# Editing an antibody against a T/G mismatch-specific endonuclease

A lysine stands out on this face of the target, the T/G mismatch-specific endonuclease from Pseudomonadota. The starting antibody Fv meets its charge with aspartates, lays a phenylalanine against it and hydrogen-bonds to its backbone. All structures and binding outcomes here are computed, not measured.

Target sequence: MAAIRSRDTKPELIIRKGLHAQGFRFRLQGRDLPGRPDLVFPKYHALLWVHGCFWHGHSCPLFHWPKSREDFWRAKIGRNQERDAATWAAARAAGWRCGVIWECALKGRGRLSPGHDIDSLACWLSSDAVEFCIEGQWIDNAAYPPA

Starting antibody: VH: EVQLVESGGGLIQPGGSLRLSCVVSGFTVSKNDVSWIRQAPGKGLEWVSVIFDRGNTDYADSVKGRFTISRDSSQNTLYLQMNSLRAEDTAVYYCARDDEKFDAWGQGTLVTVSS VL: DIQMTQSPSPLSASVGDRVTITCQASQDIDNFLNWYQQKPGKAPKLLIHDASTLQAGVPSRFSGSGSGTDFTFTISSLQPEDIATYYCQQNYSYPATFGGGTKVEIK

Structure prediction before any mutation:
């Protein structure tokens, strides 16, 4: 139950189900890989991280600093960001293709159209492109395209 | 008609090396994922290794670092180089087309690792 | 790695009996489960993929059902030629893993 909760966040589950529906197969969590990516795609030599915008301090409208215990949260999120950068660099140096999907691409006002995130990821996996990043679309904190 | 034919099995001492071949007809080895799967005598099935259509590979932990899967597109042949063989590697080795299921298999080749 | 547990093993039944084999995955694998038949001295043969889809040419007496962690393989009326060992296998993630097998015999 606890391990399922840590792996089965709503954004990660959306990605896993969408990829399986399109015929992609993967390993769950790469314990022996830099940063223990959320998904490993052996066929495509690719790693994927599904980042929560709060926990990783994403520069998007879903993130704002907590008003209480600010020193604690700045240190914690800062360590997460440093670890993210080091992890990405290590995986790339080891020859892996690396991707990230931010929570804001999957939910909230900036989310991309239904299925767009999965189609973009599938396109990247099948391509020769080395890196992938998808995030929500915003114009002055409005959903993209503007409503 | 899809056919896979393994060869190269035999008796080898522990620590020895052996190379298995799998000659494929009916599909192109370099345009498909192809796996090795083994079965110890009287035991169940164990996936060993895959080479994917794009040429990258993956291995079971039990053989990683000792076995190398490869292919020769001009001969439409899959190989398994087995080094540092152990008694527990004794098995019938099958090659199989890996299309999210193992839908075509060879007849297997027996590898026996014994003093 | 995802562990697959099969039961029963072994299994004895009479011709005409309904035979049921179960397979349990150590985690949710949706419907990414295949069933194979292996006769003595022969390579495995794929019977069912995606938990319930019969391969072309497989007799309709064979069926599969289930999703998540619990799966069932059924022979509706056992025939003498169905004497074999049956294996489940998950293809949800690498490494691909197999159940321990169920040997079906005629009593």
């Amino acid at each position: 139950m606890a391990a399922i909760r840590s792996r089965d966040t709503k954004p990660e589950l959306i990605i896993r189900k969408g990829l399986h529906a399109q015929g992609f197969r993967f390993r769950l969590q790469g314990r022996d890989l830099p940063g223990r990516p959320d998904l490993v795609f052996p066929k495509y030599h690719a790693l994927l991280w599904v980042h929560g915008c709060f926990w990783h301090g994403h520069s998007c409208p879903l993130f704002h600093w907590p008003k209480s215990r600010e020193d604690f949260w700045r240190a914690k999120i800062g360590r997460n960001q440093e670890r993210d950068a080091a992890t990405w660099a290590a995986a790339r140096a080891a020859g892996w293709r690396c991707g990230v999907i931010w929570e804001c691409a999957l939910k909230g006002r900036g989310r991309l159209s239904p299925g767009h995130d999965i189609d973009s990821l599938a396109c990247w996996l099948s391509s020769d492109a080395v890196e992938f990043c998808i995030e929500g679309q915003w114009i002055d904190n409005a959903a993209y395209p503007p409503a | 008609e899809v056919q896979l034919v393994e060869s190269g099995g035999g008796l080898i001492q522990p620590g020895g090396s052996l190379r298995l071949s799998c000659v494929v007809s009916g599909f192109t080895v370099s345009k498909n994922d192809v796996s090795w799967i083994r079965q110890a005598p009287g035991k169940g099935l164990e996936w060993v290794s895959v080479i994917f259509d794009r040429g990258n590979t993956d291995y079971a932990d039990s053989v990683k670092g000792r076995f190398t899967i490869s292919r020769d597109s001009s001969q439409n042949t899959l190989y398994l180089q087995m080094n540092s063989l152990r008694a527990e590697d004794t098995a019938v080795y099958y090659c199989a087309r890996d299309d999210e299921k193992f839908d075509a298999w060879g007849q297997g080749t027996l590898v026996t690792v014994s003093s | 790695d995802i562990q697959m547990t099969q039961s029963p093993s072994p299994l004895s039944a009479s011709v005409g009996d309904r035979v049921t084999i179960t397979c349990q995955a150590s985690q949710d694998i949706d419907n990414f489960l295949n069933w194979y038949q292996q006769k003595p001295g022969k390579a495995p043969k794929l019977l069912i993929h995606d938990a319930s889809t019969l391969q072309a040419g497989v007799p309709s007496r064979f069926s599969g059902s289930g999703s998540g962690t619990d799966f069932t393989f059924t022979i509706s009326s056992l025939q003498p030629e169905d004497i074999a060992t049956y294996y489940c296998q998950q293809n949800y993630s690498y490494p691909a893993t197999f159940g321990g097998g169920t040997k079906v015999e005629i009593k």

HC and LC mark the antibody's heavy and light chains, each numbered sequentially, and residues without a chain label belong to the target. Each variant is made from the reference, the best design so far, and compared with it.

## HC Phe52Gly and LC Tyr92Phe

HC Phe52 rests against Pro42 and Lys43, and LC Tyr92 against His20 and Leu28. With both replaced, predicted affinity decreases sharply, and neither edit is kept. No reliable pose emerges. Glycine removes a whole ring and loosens the backbone, making it the likelier cause, though the pair cannot establish this.

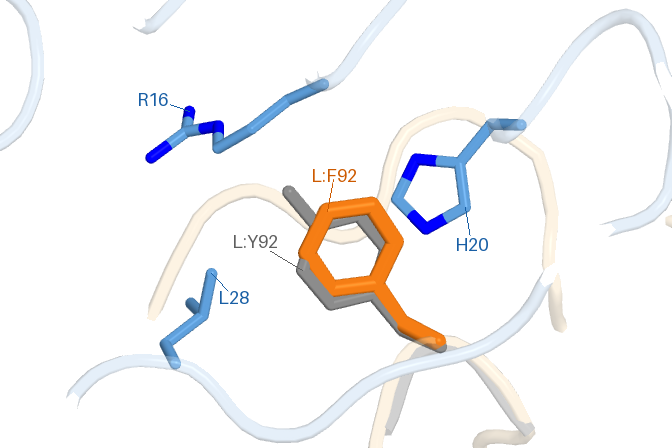
LC Tyr92Phe is overlaid on the reference pose, with the old side chain gray, the new one orange and target Arg16, His20 and Leu28 blue. Here and below, any dashes link polar atoms that lie close in one sampled model; the text counts only contacts that most of the models share.

## HC Asp33Pro and HC Asn56Phe

HC Asp33 forms a salt bridge with Lys43, while HC Asn56 hydrogen-bonds to the backbone of Pro42 and Lys43. This pair is expected to hurt badly and is dropped. The complex is too uncertain to read, but neither nonpolar replacement could supply those side-chain bonds.

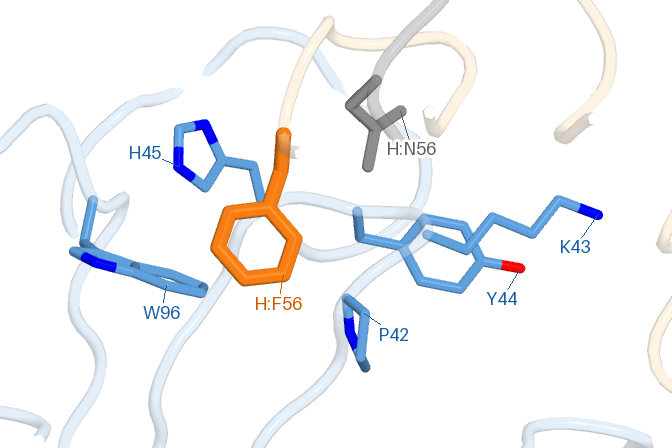
HC Asn56Phe is shown with target Pro42, Lys43, Tyr44 and His45.

## HC Phe52Ala and LC Ser93Lys

Alanine replaces the ring lying on Pro42 and Lys43, and lysine replaces a serine that grazes Phe26 and Arg27. The combination is predicted to be very harmful, so the reference stands. With no dependable pose, both lost packing and repulsion from Arg27 remain plausible causes.

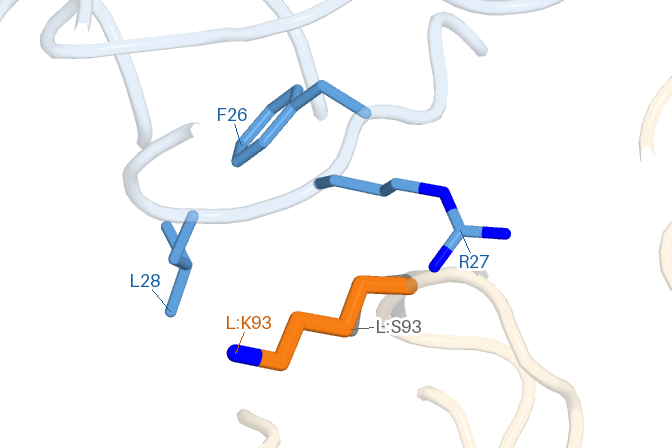
LC Ser93Lys is laid onto the reference pose beside target Phe26, Arg27 and Leu28.

## LC Asn91Gly

LC Asn91 only brushes Arg25. Removing its side chain is predicted to be harmless, but brings no gain and is not kept. Glycine lightly touches His20 and Arg25. Among other shifts, LC Asp28 gains a salt bridge to Lys17 while HC Asp53 loses its bridge to Lys43, so gains and losses may cancel.

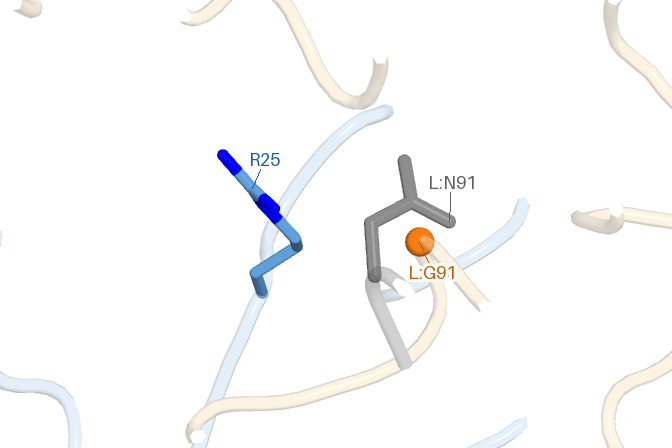
LC Asn91Gly is shown next to target Arg25.

## HC Arg54Asp and LC Phe32Trp

HC Arg54 hydrogen-bonds to the backbone of Leu125 and Ser127, close to the like charge of Arg97. LC Phe32 lies against His20 and Arg25. Predicted affinity decreases greatly, and the variant is set aside without a trustworthy pose. Aspartate should suit Arg97, but it may repel neighboring HC Asp53, or tryptophan may be too bulky.

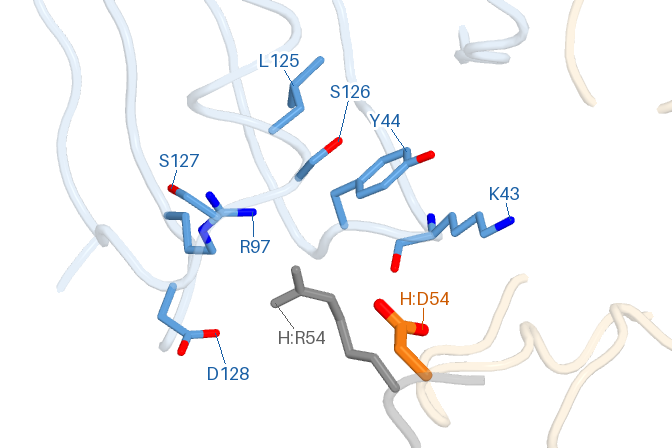
HC Arg54Asp is shown among target Lys43, Tyr44, Arg97 and Leu125 to Asp128.

## HC Arg54Gln and HC Glu100Lys

Here the arginine reaching Leu125 and Ser127 becomes neutral, and HC Glu100, salt-bridged to Arg25, reverses its charge. Predicted affinity increases, and both edits enter the reference.

HC Gln54 settles against Lys43 and HC Lys100 against Gly23, while the backbone of LC Asn91 gains a hydrogen bond to His20. Relief of repulsion near Arg97 could contribute, as could the resettled light chain, but neither edit can be credited alone. The salt bridge to Arg25 appears dispensable.

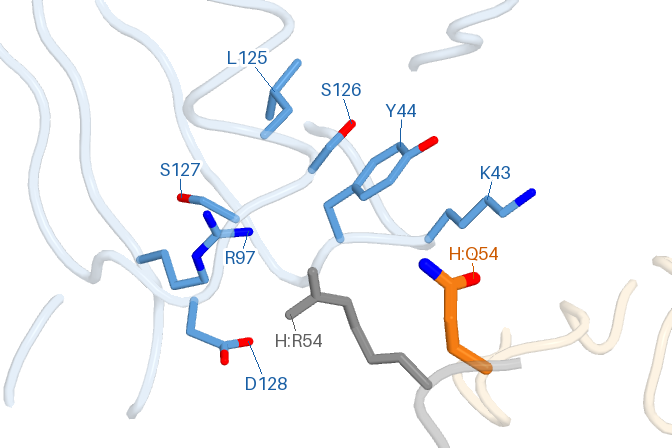
HC Arg54Gln is shown with target Lys43, Tyr44, Arg97 and Leu125 to Asp128.

## HC Asp53Asn and LC Tyr94Ser

HC Asp53 pairs with the charge of Lys43. LC Tyr94 lies along Arg25, Phe26 and Arg27, hydrogen-bonding to Arg25 and, backbone to backbone, to Phe26. Predicted affinity is essentially unchanged, and the reference stays.

HC Asn53 hardly reaches Lys43, but LC Ser94 keeps the backbone bond and the Arg27 contact, and HC Phe52 picks up Arg25. The main chain may matter more than the ring at LC position 94.

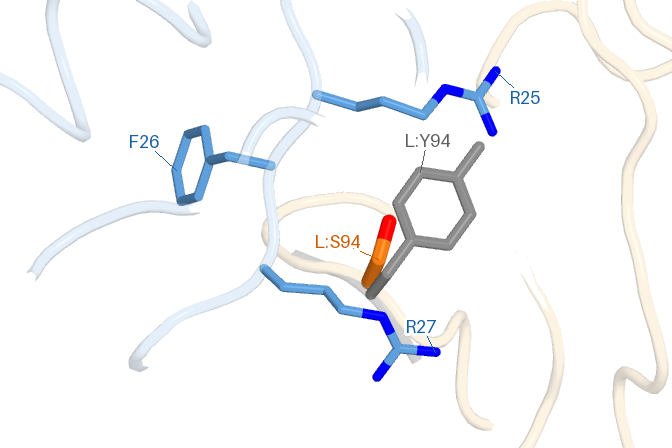
LC Tyr94Ser is shown alongside target Arg25, Phe26 and Arg27.

## HC Asn56Asp

HC Asn56 now leans on Lys43 and hydrogen-bonds to its backbone. This edit alone is predicted to be severely harmful and is discarded. No credible pose is available, but chemistry suggests a reason: asparagine can donate a hydrogen bond to a backbone carbonyl, whereas the similarly shaped aspartate cannot and is costlier to bury.

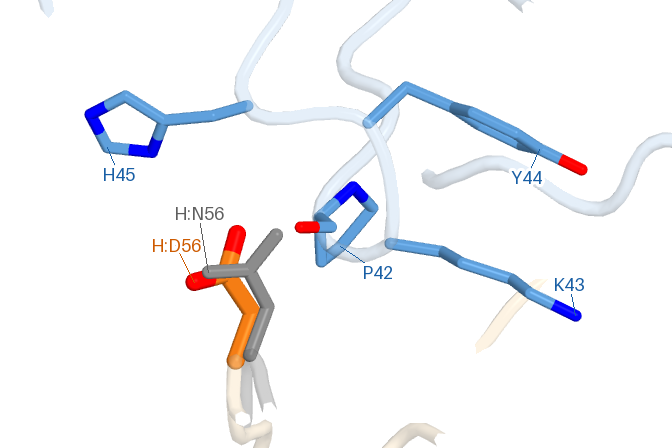
HC Asn56Asp is shown near target Pro42, Lys43, Tyr44 and His45.

## LC Tyr92Phe

In the current reference, LC Tyr92 contacts Arg16 and Phe26 and hydrogen-bonds to Arg16. Deleting its hydroxyl is expected neither to help nor to hurt, and tyrosine is retained. Phenylalanine touches Arg16, Lys17, His20 and Phe26, so the ring seems sufficient. This points to HC Phe52Gly as the problem in the first variant, although the reference has since changed.

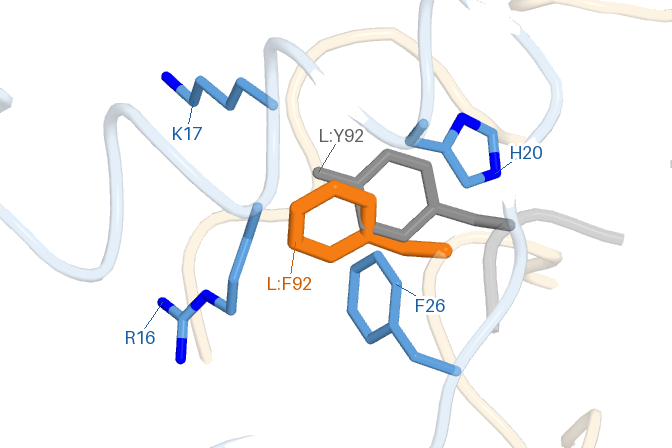
LC Tyr92Phe is shown with target Arg16, Lys17, His20 and Phe26.

## HC Asp58Asn

HC Asp58 sits against Arg27 and Pro42 and forms a salt bridge with the arginine. On changing the acid to an amide, predicted affinity decreases steeply, so aspartate stays. The variant cannot be placed reliably. Since the size hardly changes, the lost negative charge is the likely cause.

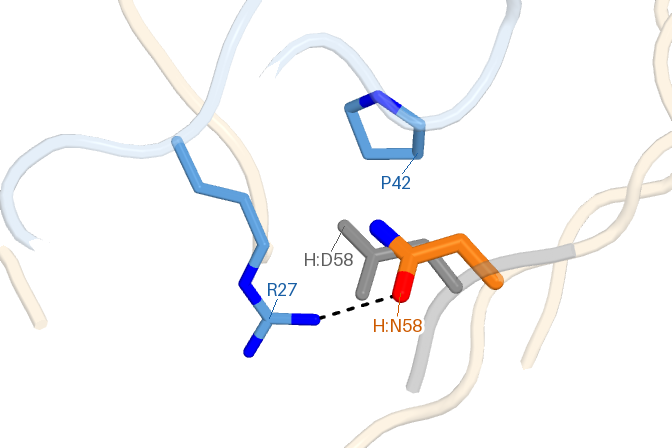
HC Asp58Asn is shown beside target Arg27 and Pro42.

## LC Asn91Asp and LC Tyr92Lys

LC Asn91 bonds to His20 through its backbone, and LC Tyr92 engages Arg16 and Phe26. Charging both positions is expected to hurt greatly, and the pair is rejected. The pose is unresolved. Lysine gives up the ring and brings positive charge near Arg16 and Lys17, though the aspartate may share the blame.

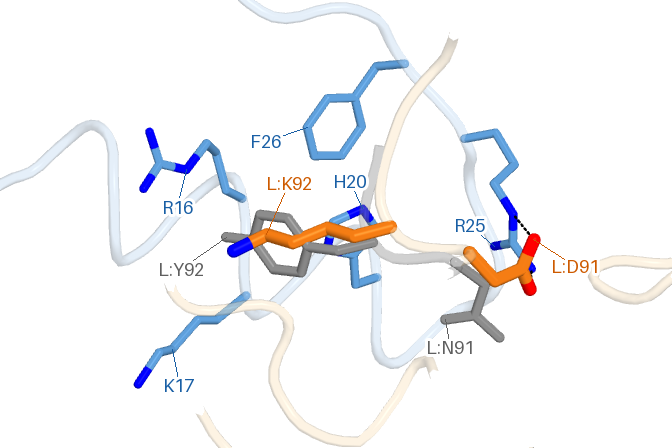
LC Asn91Asp and LC Tyr92Lys are shown with target Arg16, Lys17, His20, Arg25 and Phe26.

## LC Asn91Ser

The asparagine whose backbone bonds to His20 now becomes a smaller polar residue. Predicted affinity increases greatly, and this variant becomes the reference.

The backbone of LC Ser91 hydrogen-bonds to Arg25 instead. LC Tyr92 takes over His20, with packing and a backbone hydrogen bond, and HC Lys100 gains contact with Arg25. Serine may let the loop seat better. Small size alone is a doubtful explanation, since glycine brings no gain in the starting design.

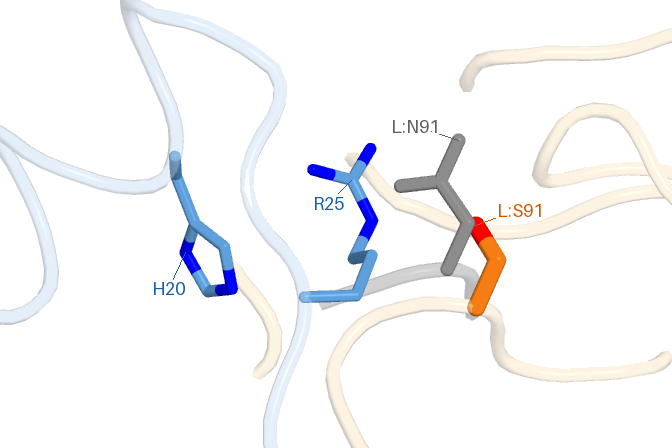
LC Asn91Ser is shown near target His20 and Arg25.

## HC Phe52Asn and LC Phe32Trp

HC Phe52 covers Pro42 and Lys43, and LC Phe32 covers His20 and Arg25. Changing both rings is predicted to be highly harmful, leaving the reference as it is. Without a convincing pose, lost packing at one site cannot be separated from crowding at the other.

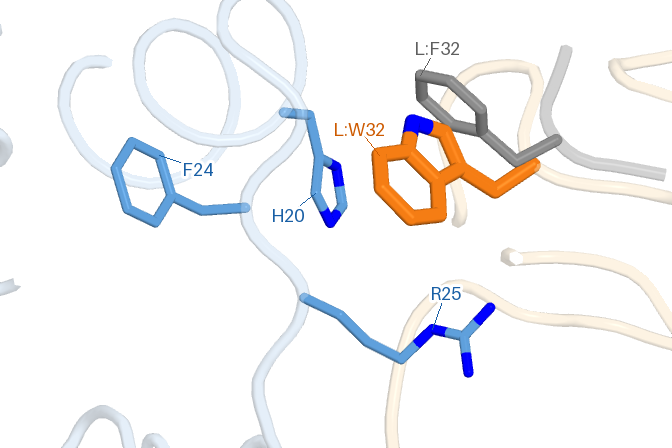
LC Phe32Trp is shown with target His20, Phe24 and Arg25.

## HC Phe52Asn

This variant changes only the ring on Pro42 and Lys43. Predicted affinity again decreases sharply, no reliable pose is found, and the edit is dropped. Proline's ring and lysine's hydrocarbon stem probably need a broad nonpolar partner, which also fits the glycine and alanine variants. Because this edit suffices for a large loss, the preceding pair says little about LC Phe32Trp.

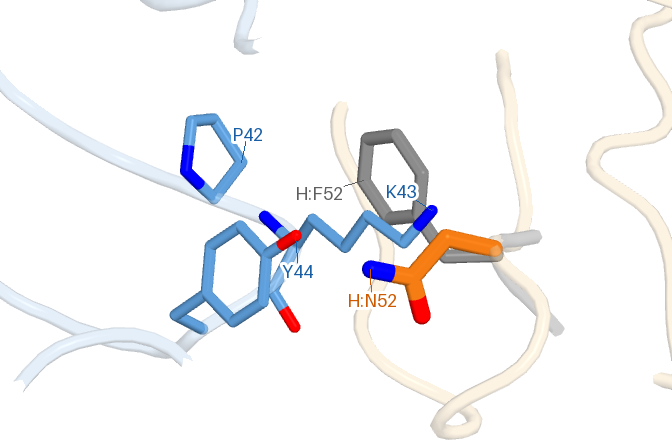
HC Phe52Asn is superimposed on the reference pose by target Pro42, Lys43 and Tyr44.

## HC Gln54Arg and LC Ser93Ala

HC Gln54, resting on Lys43, reverts to arginine, and LC Ser93, touching Leu28, loses its hydroxyl. Together the edits are predicted to be helpful, and both are carried forward.

HC Arg54 contacts Lys43 and Tyr44 despite the nearby Arg97, and LC Ala93 stays on Leu28. Wider packing or a better nonpolar match to leucine could explain the gain. Arginine's return also weakens the idea that removing its charge drives the earlier improvement.

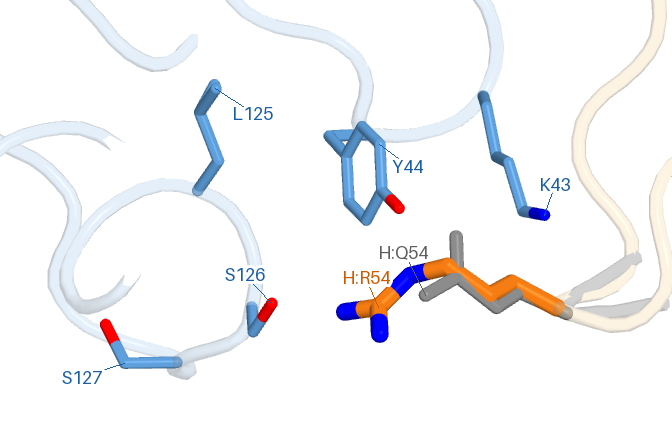
HC Gln54Arg is shown with target Lys43, Tyr44 and Leu125 to Ser127.

## LC Tyr92Asp and LC Ala96Leu

LC Tyr92 spans Arg16, His20 and Leu28, with hydrogen bonds to Arg16 and His20, while LC Ala96 has no consistent target contact. The pair is expected to hurt substantially and is not adopted.

LC Asp92 forms a salt bridge with Arg16 and a hydrogen bond with His20. LC Leu96 meets Arg25, which gains a salt bridge to HC Asp98 but loses its packing with LC Phe32 and HC Lys100. The new charge pairs may not repay the missing ring or the disturbance around Arg25.

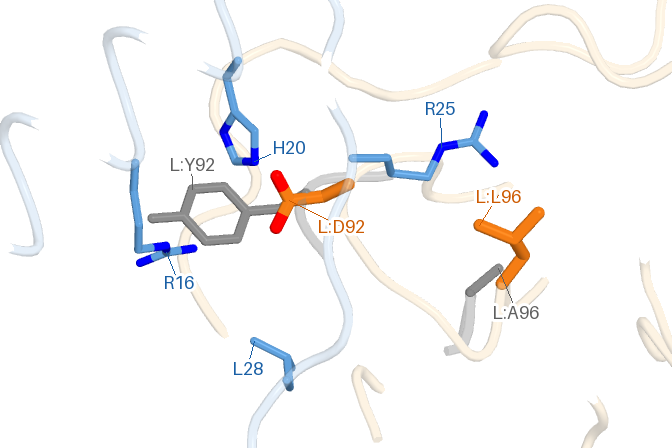
LC Tyr92Asp and LC Ala96Leu are shown with target Arg16, His20, Arg25 and Leu28.

## The resulting design and what the target wants

The best design differs from the start by HC Glu100Lys, LC Asn91Ser and LC Ser93Ala. Its predicted affinity is much higher, and its interface is modelled with confidence.

Final antibody: VH: EVQLVESGGGLIQPGGSLRLSCVVSGFTVSKNDVSWIRQAPGKGLEWVSVIFDRGNTDYADSVKGRFTISRDSSQNTLYLQMNSLRAEDTAVYYCARDDKKFDAWGQGTLVTVSS VL: DIQMTQSPSPLSASVGDRVTITCQASQDIDNFLNWYQQKPGKAPKLLIHDASTLQAGVPSRFSGSGSGTDFTFTISSLQPEDIATYYCQQSYAYPATFGGGTKVEIK

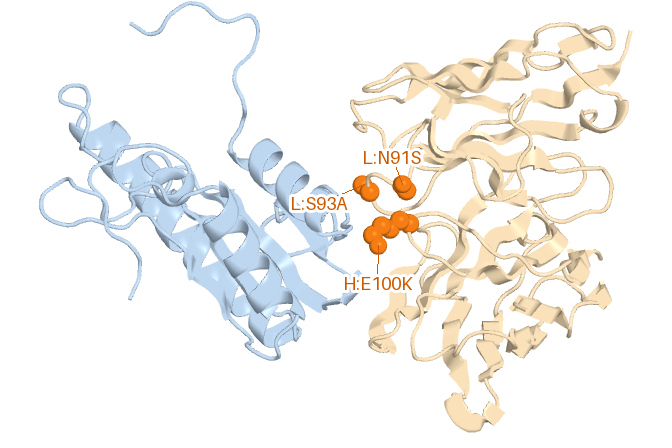
The whole complex is shown with the target pale blue, the antibody pale orange and the side chains of HC Glu100Lys, LC Asn91Ser and LC Ser93Ala as orange spheres.

On the heavy chain, the predictions favor an aromatic ring at HC 52 against Pro42 and Lys43, a neutral hydrogen-bond donor at HC 56 for the Lys43 backbone, and an acid at HC 58 for Arg27. Single edits support each of these. HC Asp33 and HC Asp53 complement Lys43, although the latter seems replaceable.

On the light chain, they favor serine at LC 91 beside Arg25 and tyrosine or phenylalanine at LC 92 against Arg16 and His20. Support for LC Phe32, LC Ala93, LC Ala96, HC Arg54 and HC Lys100 comes only from paired edits.

The predictions argue against shrinking HC Phe52, neutralizing HC Asp58 or placing an acid at HC 56, and less certainly against a charge at LC 92. Although the site is rich in arginine and lysine, they favor well-placed acids, packing and backbone hydrogen bonds over simply adding negative charge.